# Nanobody variants against dTDP-4-dehydrorhamnose reductase

The target was dTDP-4-dehydrorhamnose reductase from Flavobacteriales.

Target sequence: MIRVLIFGGSSSIGTAIFKELNPFYDLHATYYKQIRFSSNKRYLYYDLKDDPVFILNKLNPDIIISGLKGNFNLQVKYYDKIIKYCEAFNSKLMFISSSSVFDSFVNFPSYEEDKTFSQSIYGRFNIHIENKLFRMKSSNWTINRSAMIFSSKSKRIDQIKESIINLSPIEIFPNLIININSENLLAKHLHYMISRNLNGIFHHGSKDLINHEELIKIIIEKLNLRAVKFKYVYTTNNNRYISLLSNKNSFPKHLNFTFDSILEKID

Starting nanobody, numbered sequentially: QVQLQESGGGLVQAGGSLRLSCAASGSTFDDLELGWYRQAPGKQRELVAVIGEDNTFIADSVKGRFTISRDNAKNTVYLQMDSLRPEDTAVYYCNALDEDNFGVQYWGQGTQVTVSS

Co-folded model of the target and the binder:
């Protein structure tokens, strides 16, 4: 049975991946401060300050899914150790990257083959880790860039609800064009990639794009919210894209989704 | 909406030290990536240093001489500049980047740093 280890398993993305994979694989995960996971025998404590080699030698995972947060210098040391393990034992690192590896002010959607660039420390960190993976044998890695997460439990939806309660205006970016994802749909994509032993760079998000103004107005309608005030924020005169599209046709039709399929589930 | 106000620029002799400060207002300071850029006359604006919650990046040209830090209680970011050289002469800009707000950036008006030989 294939053994899978999730570093950062207590996050919203990590828990979605755990639920998706647990019925099919010998699945293990890490947690840090969320002590409710300490009672689950599949969860192991891991502090980013610690050397991950102890966990790797104990579990001998075939696949490592990594979406840790925390100090970037500690993460670089951590990734160096994970990379060495994967090379030595011919294991695969599935890296959870981000749309932040692309400039937020481009005039077109971004595809897997497009050049990365970021002004943010978070985006530059993700680019740095991606560059380390490019040096590995292609069978040892995947890079998984997700579009922005919208779900009932996401921070973005919570912020909308909080703004209404506080009578604060909701910001609308009328020139912003995005696509979206959810934790559960990302987990389903990763499951398919494991089952098909896929490698390389993958963009995960709705197949269609939406203007931010339209997106916010649909969310407000779905949540049945009243007395909403908007603040229109123009950052450029032209459309700008935070959008991850793909030309690879890597996923079957039932795993290709529209933004509507995500928005229908928001409550 | 984030507003940024720099202070601490001025004239200093080569080998000297200077500390720049930037006060931020109007947003959740702790979630912002804060940084310093500089622009010498006739040159492009270049990144000097960036600090997130507990993560930093320092440009190679100033590594070992400049230190970035933040004080969340005071909503302030600092650039400690030691062993200053004439080539560090530039206008220094405070920057805030809100990754959670679609990568929006905010800029201060800048403060002049002049290093004499």
């Amino acid at each position: 049975m294939i053994r899978v280890l999730i570093f950062g398993g207590s996050s919203s993305i990590g828990t979605a991946i755990f639920k998706e994979l647990n019925p099919f694989y010998d699945l293990h995960a890490t947690y840090y401060k969320q002590i409710r996971f300490s009672s689950n025998k599949r969860y192991l404590y891991y502090d980013l300050k610690d050397d991950p080699v102890f966990i790797l030698n104990k579990l001998n995972p075939d696949i490592i899914i990594s979406g840790l947060k925390g100090n970037f210098n500690l993460q670089v040391k951590y990734y160096d150790k994970i990379i060495k393990y994967c090379e030595a034992f011919n294991s695969k690192l599935m890296f959870i990257s981000s749309s932040s590896v692309f400039d937020s002010f481009v005039n077109f959607p971004s595809y897997e083959e497009d050049k990365t660039f970021s002004q943010s420390i978070y985006g530059r960190f993700n680019i740095h880790i991606e560059n380390k993976l490019f040096r590995m044998k292609s069978s040892n890695w995947t890079i998984n860039r997700s579009a922005m997460i919208f779900s009932s439990k996401s921070k973005r939806i919570d912020q909308i609800k909080e703004s209404i309660i506080n009578l604060s205006p909701i910001e609308i970016f009328p020139n912003l064009i995005i696509n979206i994802n959810s934790e559960n749909l990302l987990a389903k994509h990763l499951h398919y990639m494991i089952s098909r032993n896929l490698n390389g760079i993958f963009h995960h998000g709705s197949k269609d794009l939406i203007n931010h103004e339209e997106l916010i107005k649909i969310i407000i309608e779905k949540l049945n919210l009243r007395a909403v005030k908007f603040k229109y924020v123009y950052t450029t005169n032209n459309n700008r894209y935070i959008s991850l599209l793909s030309n690879k046709n890597s996923f079957p039709k039932h795993l290709n989704f529209t933004f509507d399929s995500i928005l229908e589930k928001i409550d | 909406q984030v507003q940024l106000q720099e202070s601490g620029g001025g004239l200093v002799q080569a080998g000297g030290s200077l500390r720049l400060s930037c006060a931020a207002s109007g947003s959740t300071f702790d979630d912002l990536e804060l940084g310093w850029y500089r622009q010498a006359p006739g040159k492009q604006r270049e990144l000097v240093a960036v600090i997130g919650e507990d993560n930093t990046f320092i440009a190679d040209s100033v590594k070992g001489r400049f230190t970035i830090s933040r004080d969340n209680a005071k909503n302030t970011v600092y650039l400690q500049m030691d062993s200053l050289r004439p080539e560090d002469t530039a206008v220094y800009y405070c920057n805030a980047l809100d990754e959670d707000n679609f990568g929006v950036q905010y800029w201060g008006q800048g403060t002049q740093v002049t290093v004499s030989s």

All structures and binding effects were predicted computationally, not measured.

## Variant 1: E to M at position 33, F to Y at 57, D to E at 100

In the starting nanobody, the first reference, E33 packed against target S120 and I121 and hydrogen-bonded to the I121 and Y122 backbone. Binder F57 grazed target R124, and D100 engaged target K155 and R156. Computed binding went down sharply. No reliable pose emerged, possibly because methionine cannot replace glutamate's hydrogen bonds.

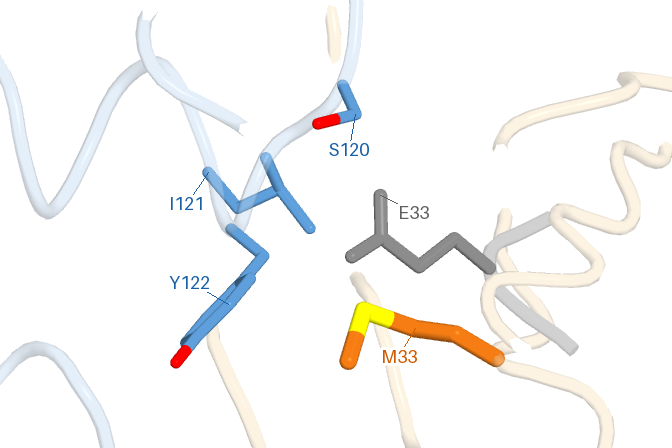
E to M at position 33 (old side chain gray, new orange), with target S120, I121 and Y122 in blue. Dashes in these pictures mark polar contacts in a single prediction; some don't hold up in repeat predictions, and the text doesn't count them.

## Variant 2: G to N at position 52, F to I at 57, L to F at 97

Binder G52 and F57 brushed target I121 and R124, respectively, while L97 lay against target Q119 and S120. The modelled interface deteriorated. N52 and I57 reached target I121, but F97 lost target Q119 and binder E99 lost target Y122, suggesting that the ring fitted poorly.

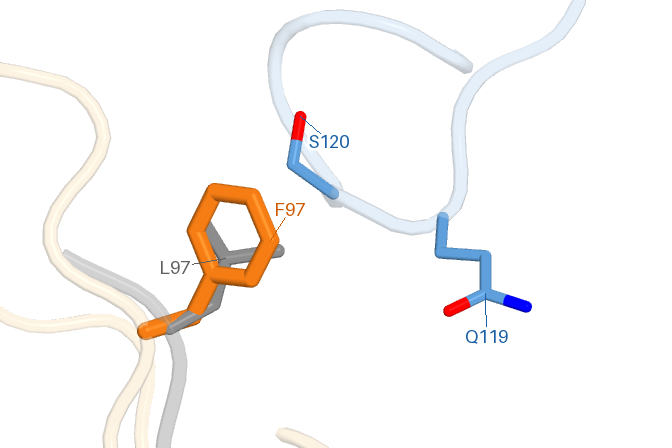
L to F at position 97, with target Q119 and S120.

## Variant 3: D to N at position 31, E to R at 33, L to Y at 97

Binder D31 hardly reached target K155, while E33 and L97 covered target Q119 to Y122. The mutations were predicted to impair binding severely. No dependable pose remained, perhaps because arginine cannot accept hydrogen bonds from backbone amides.

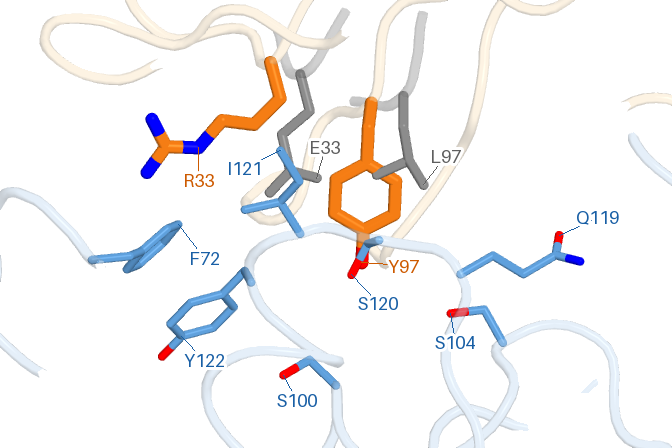
E to R at position 33 and L to Y at 97, near target Q119 to Y122.

## Variant 4: F to T at position 57, L to P at 97

Binder F57 skimmed target R124, and L97 rested on target Q119 and S120. The pair was computed to be strongly unfavorable. The pose was uncertain; proline may have distorted the base of CDR3.

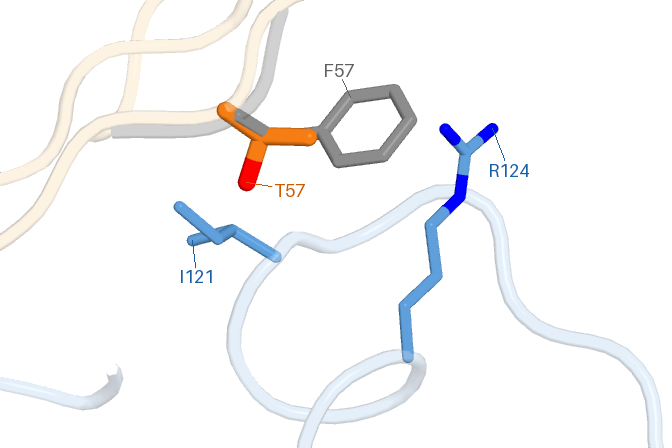
F to T at position 57, overlaid on the reference pose, with target I121 and R124.

## Variant 5: E to W at position 33, F to S at 102

Binder E33 held the target backbone, and F102 sat among target M148, F173, L176, H212 and I242. This variant was predicted to bind far more weakly. It had no convincing pose, plausibly because both a polar and a hydrophobic anchor were gone.

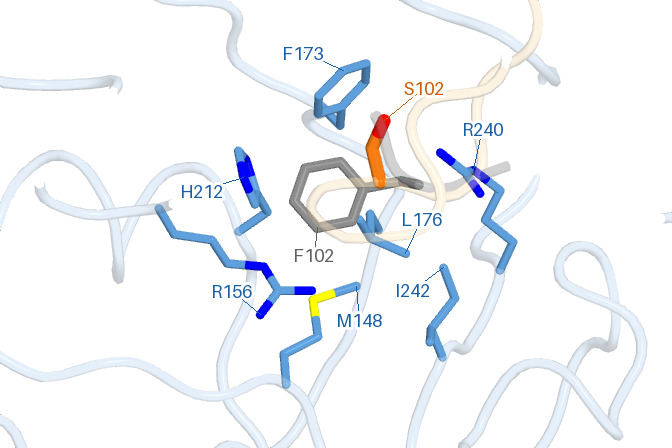
F to S at position 102, with target M148, F173, L176, H212 and I242.

## Variant 6: D to E at position 31, D to N at 100, F to W at 102

Binder D31 grazed target K155, D100 formed a salt bridge with it, and F102 occupied the hydrophobic pocket. Computed binding went up, making this the reference. The longer E31 took over the salt bridge as N100 loosened. W102 added target F150 and I178 and a hydrogen bond to H212, so fuller pocket packing probably contributed.

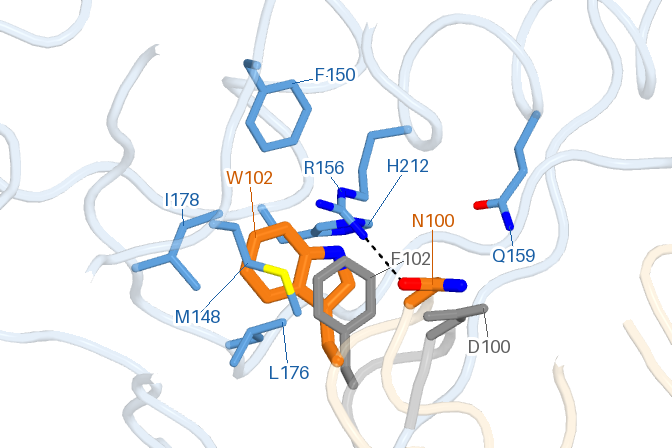
F to W at position 102 and D to N at 100, with target F150, R156, I178 and H212.

## Variant 7: D to Q at position 54, N to Y at 55, L to Y at 97

Binder D54 contacted target G70 and N71, N55 hydrogen-bonded to the target F72 backbone, and L97 touched target S120. The modelled interface deteriorated badly. Q54 shifted toward target K69, Y55 lost the hydrogen bond, and binder E31 and E99 lost contacts too. The bulkier residues may have displaced the nanobody.

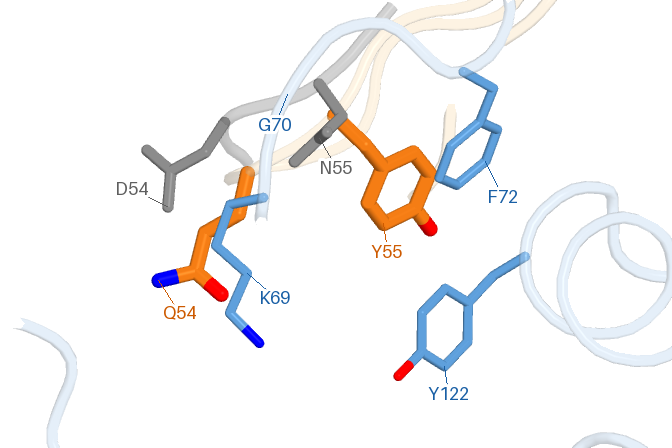
N to Y at position 55 and D to Q at 54, with the reference overlaid on the new pose beside target K69, G70, F72 and Y122.

## Variant 8: F to E at position 57, N to S at 101, V to I at 104

Binder F57 lacked a steady partner, N101 hydrogen-bonded to target E171, and both N101 and V104 touched target F173. The mutations were predicted to improve binding and were carried forward. S101 preserved the old contacts, E57 formed a salt bridge with target R124, and I104 added target T235. Either gain could have helped.

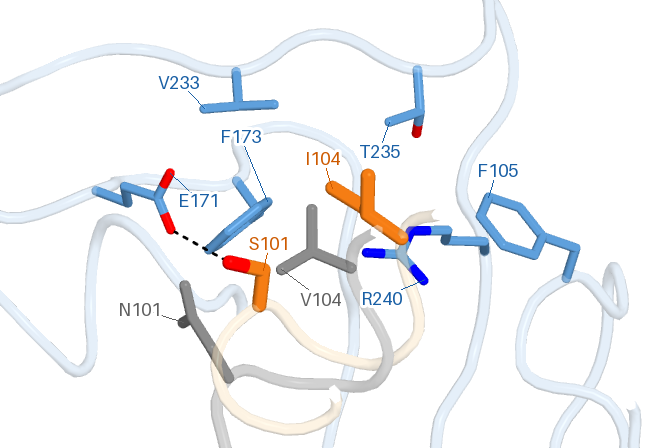
N to S at position 101 and V to I at 104, with target E171, F173 and T235.

## Variant 9: G to L at position 52, S to K at 101

Binder G52 scarcely met target I121, and S101 contacted target E171 and F173. Predicted to bind more tightly, this variant became the reference. L52 packed against target F72 and I121, and K101 formed a salt bridge with target E171. Hydrophobic burial and charge pairing were both plausible causes.

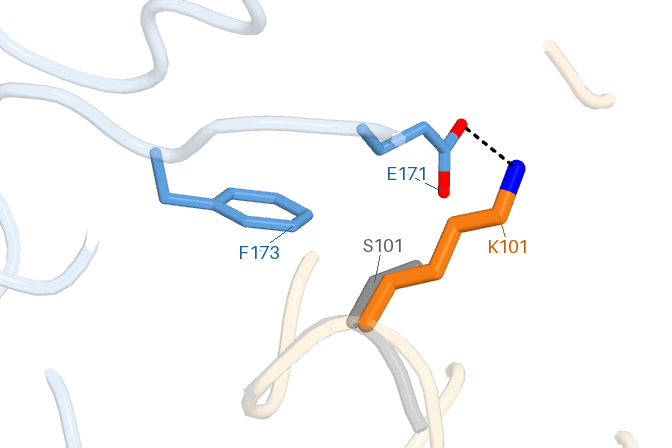
S to K at position 101, with target E171 and F173.

## Variant 10: N to D at position 55, E to S at 57

Binder N55 hydrogen-bonded to target N71 and F72, while E57 engaged target I121 and R124. Computed binding dropped steeply. D55 kept the old contacts, but S57 made no steady ones. That implicated the lost salt bridge, although the new charge at 55 may also have mattered.

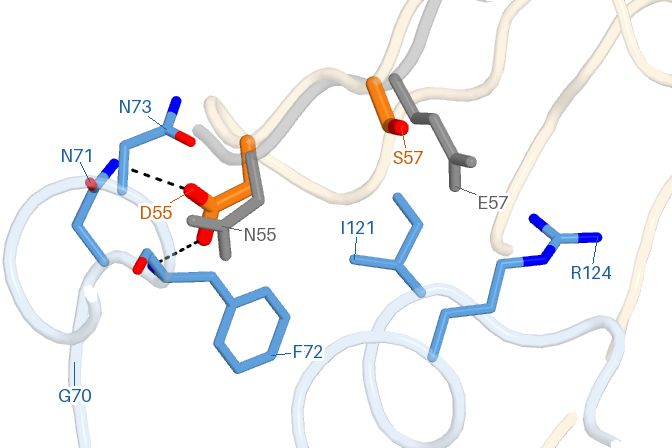
N to D at position 55 and E to S at 57, with target N71, F72, I121 and R124.

## Variant 11: D to E at position 54, L to N at 97, I to Y at 104

Binder D54 hydrogen-bonded to target N71, L97 touched target Q119 and S120, and I104 touched target F173 and T235. The combination was computed to be unfavorable. Y104 added target V233, but E54 lost the hydrogen bond, N97 made little contact, and binder Q105 released target Q119. These losses apparently outweighed the gains.

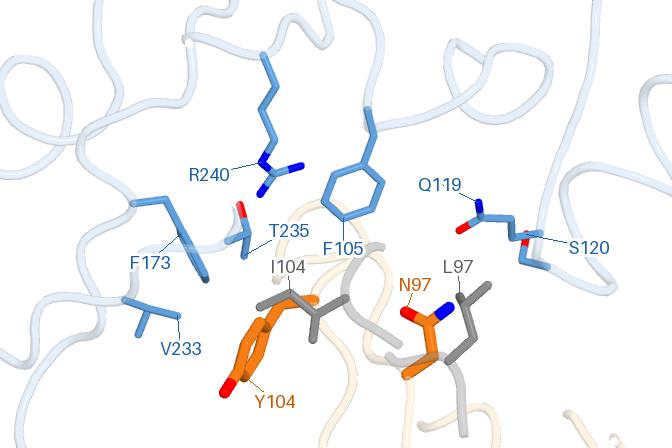
I to Y at position 104 and L to N at 97, with target Q119, S120, F173 and V233.

## Variant 12: N to Q at position 100, W to M at 102

Binder N100 hydrogen-bonded to target K155 and R156 in this reference, and W102 filled the pocket. The pair was predicted to impair binding. Q100 lost those bonds, and M102 packed against only target M148, F173 and L176, probably underfilling the pocket.

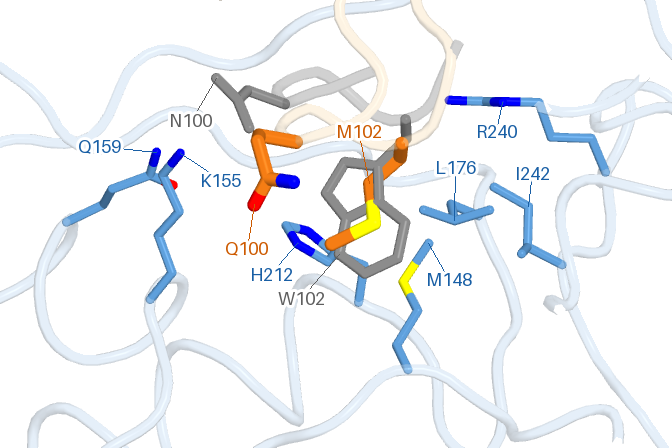
W to M at position 102 and N to Q at 100, with target M148, K155, L176 and H212.

## Variant 13: E to V at position 33, I to Q at 104, Q to P at 105

Binder E33 hydrogen-bonded to the target I121 backbone, I104 lay on target F173 and T235, and Q105 bonded to target Q119. The modelled interface deteriorated greatly. Q104 gained hydrogen bonds to target T235 and R240, which seemingly could not offset those lost at binder positions 33, 99 and 105.

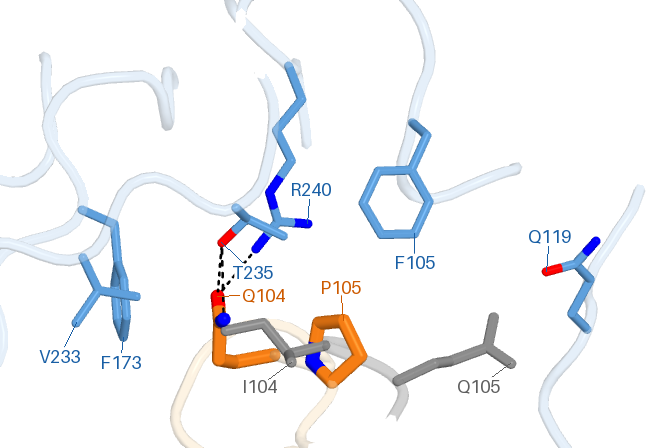
I to Q at position 104 and Q to P at 105, with target Q119, F173, T235 and R240.

## Variant 14: T to F at position 28, E to D at 57, W to F at 102

Binder T28 had no regular contact, E57 paired with target R124, and W102 lay in the pocket. Weaker binding was predicted. F28 reached target E162 and D57 kept the salt bridge, but F102 lost target F150, R156 and I178, making the smaller ring a likely cause.

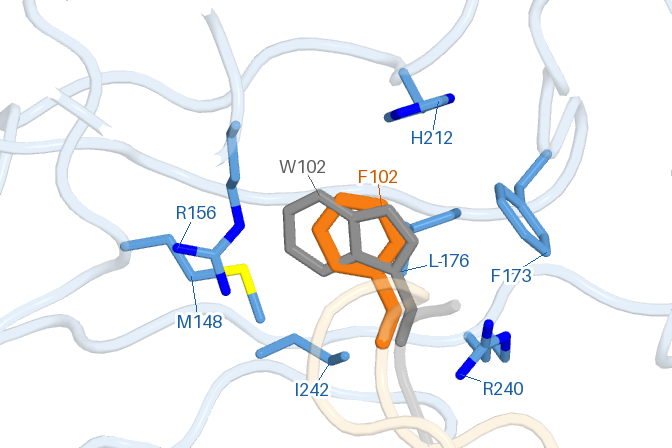
W to F at position 102, with target M148, R156, F173 and H212.

## Variant 15: E to Q at position 31, L to S at 97, N to D at 100

Binder E31 and N100 both engaged target K155, and L97 covered target Q119 and S120. Computed binding went down. D100 replaced the salt bridge lost at 31, but S97 lacked steady contacts and binder E99 released target S120, suggesting that leucine's packing mattered.

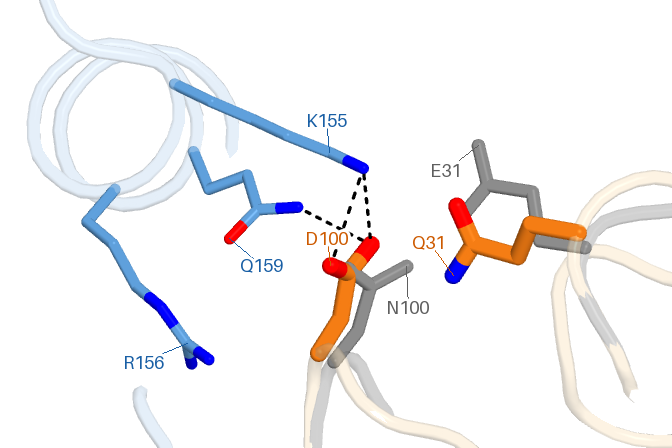
N to D at position 100 and E to Q at 31, with target K155, R156 and Q159.

## The final design and what the predictions favor

Variant 9, which included the mutations of variants 6 and 8, was best overall. It had a confidently modelled interface and was predicted to bind far more tightly than the start.

Final sequence: QVQLQESGGGLVQAGGSLRLSCAASGSTFDELELGWYRQAPGKQRELVAVILEDNTEIADSVKGRFTISRDNAKNTVYLQMDSLRPEDTAVYYCNALDENKWGIQYWGQGTQVTVSS

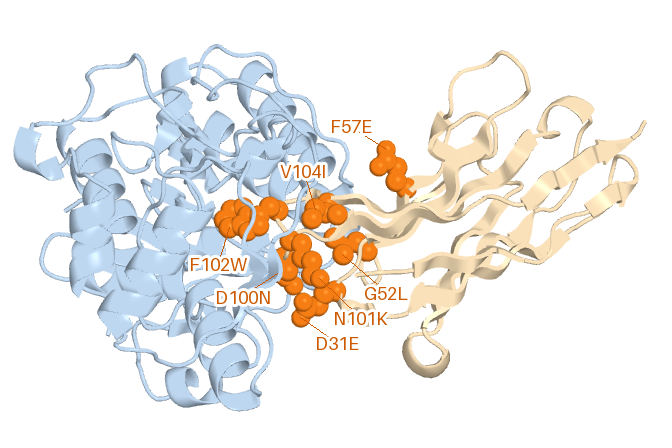
The final complex, with the target pale blue, the binder pale orange and mutated side chains as orange spheres.

Because mutations always came in groups, individual preferences are inferences. The predictions favor tryptophan at binder position 102 in the target's hydrophobic pocket, with aliphatic side chains at 52 (against target F72 and I121), 97 (Q119 and S120) and 104 (F173 and T235). They also favor complementary charges: glutamates at 31 and 57 for target K155 and R124, and lysine at 101 for target E171. Hydrogen bonds from binder E33, D54, N55, E99, N100 and Q105 complete the interface.

The predictions disfavor replacing binder E33 or L97, shrinking 102, removing the acid at 57, or enlarging 54 and 55 together.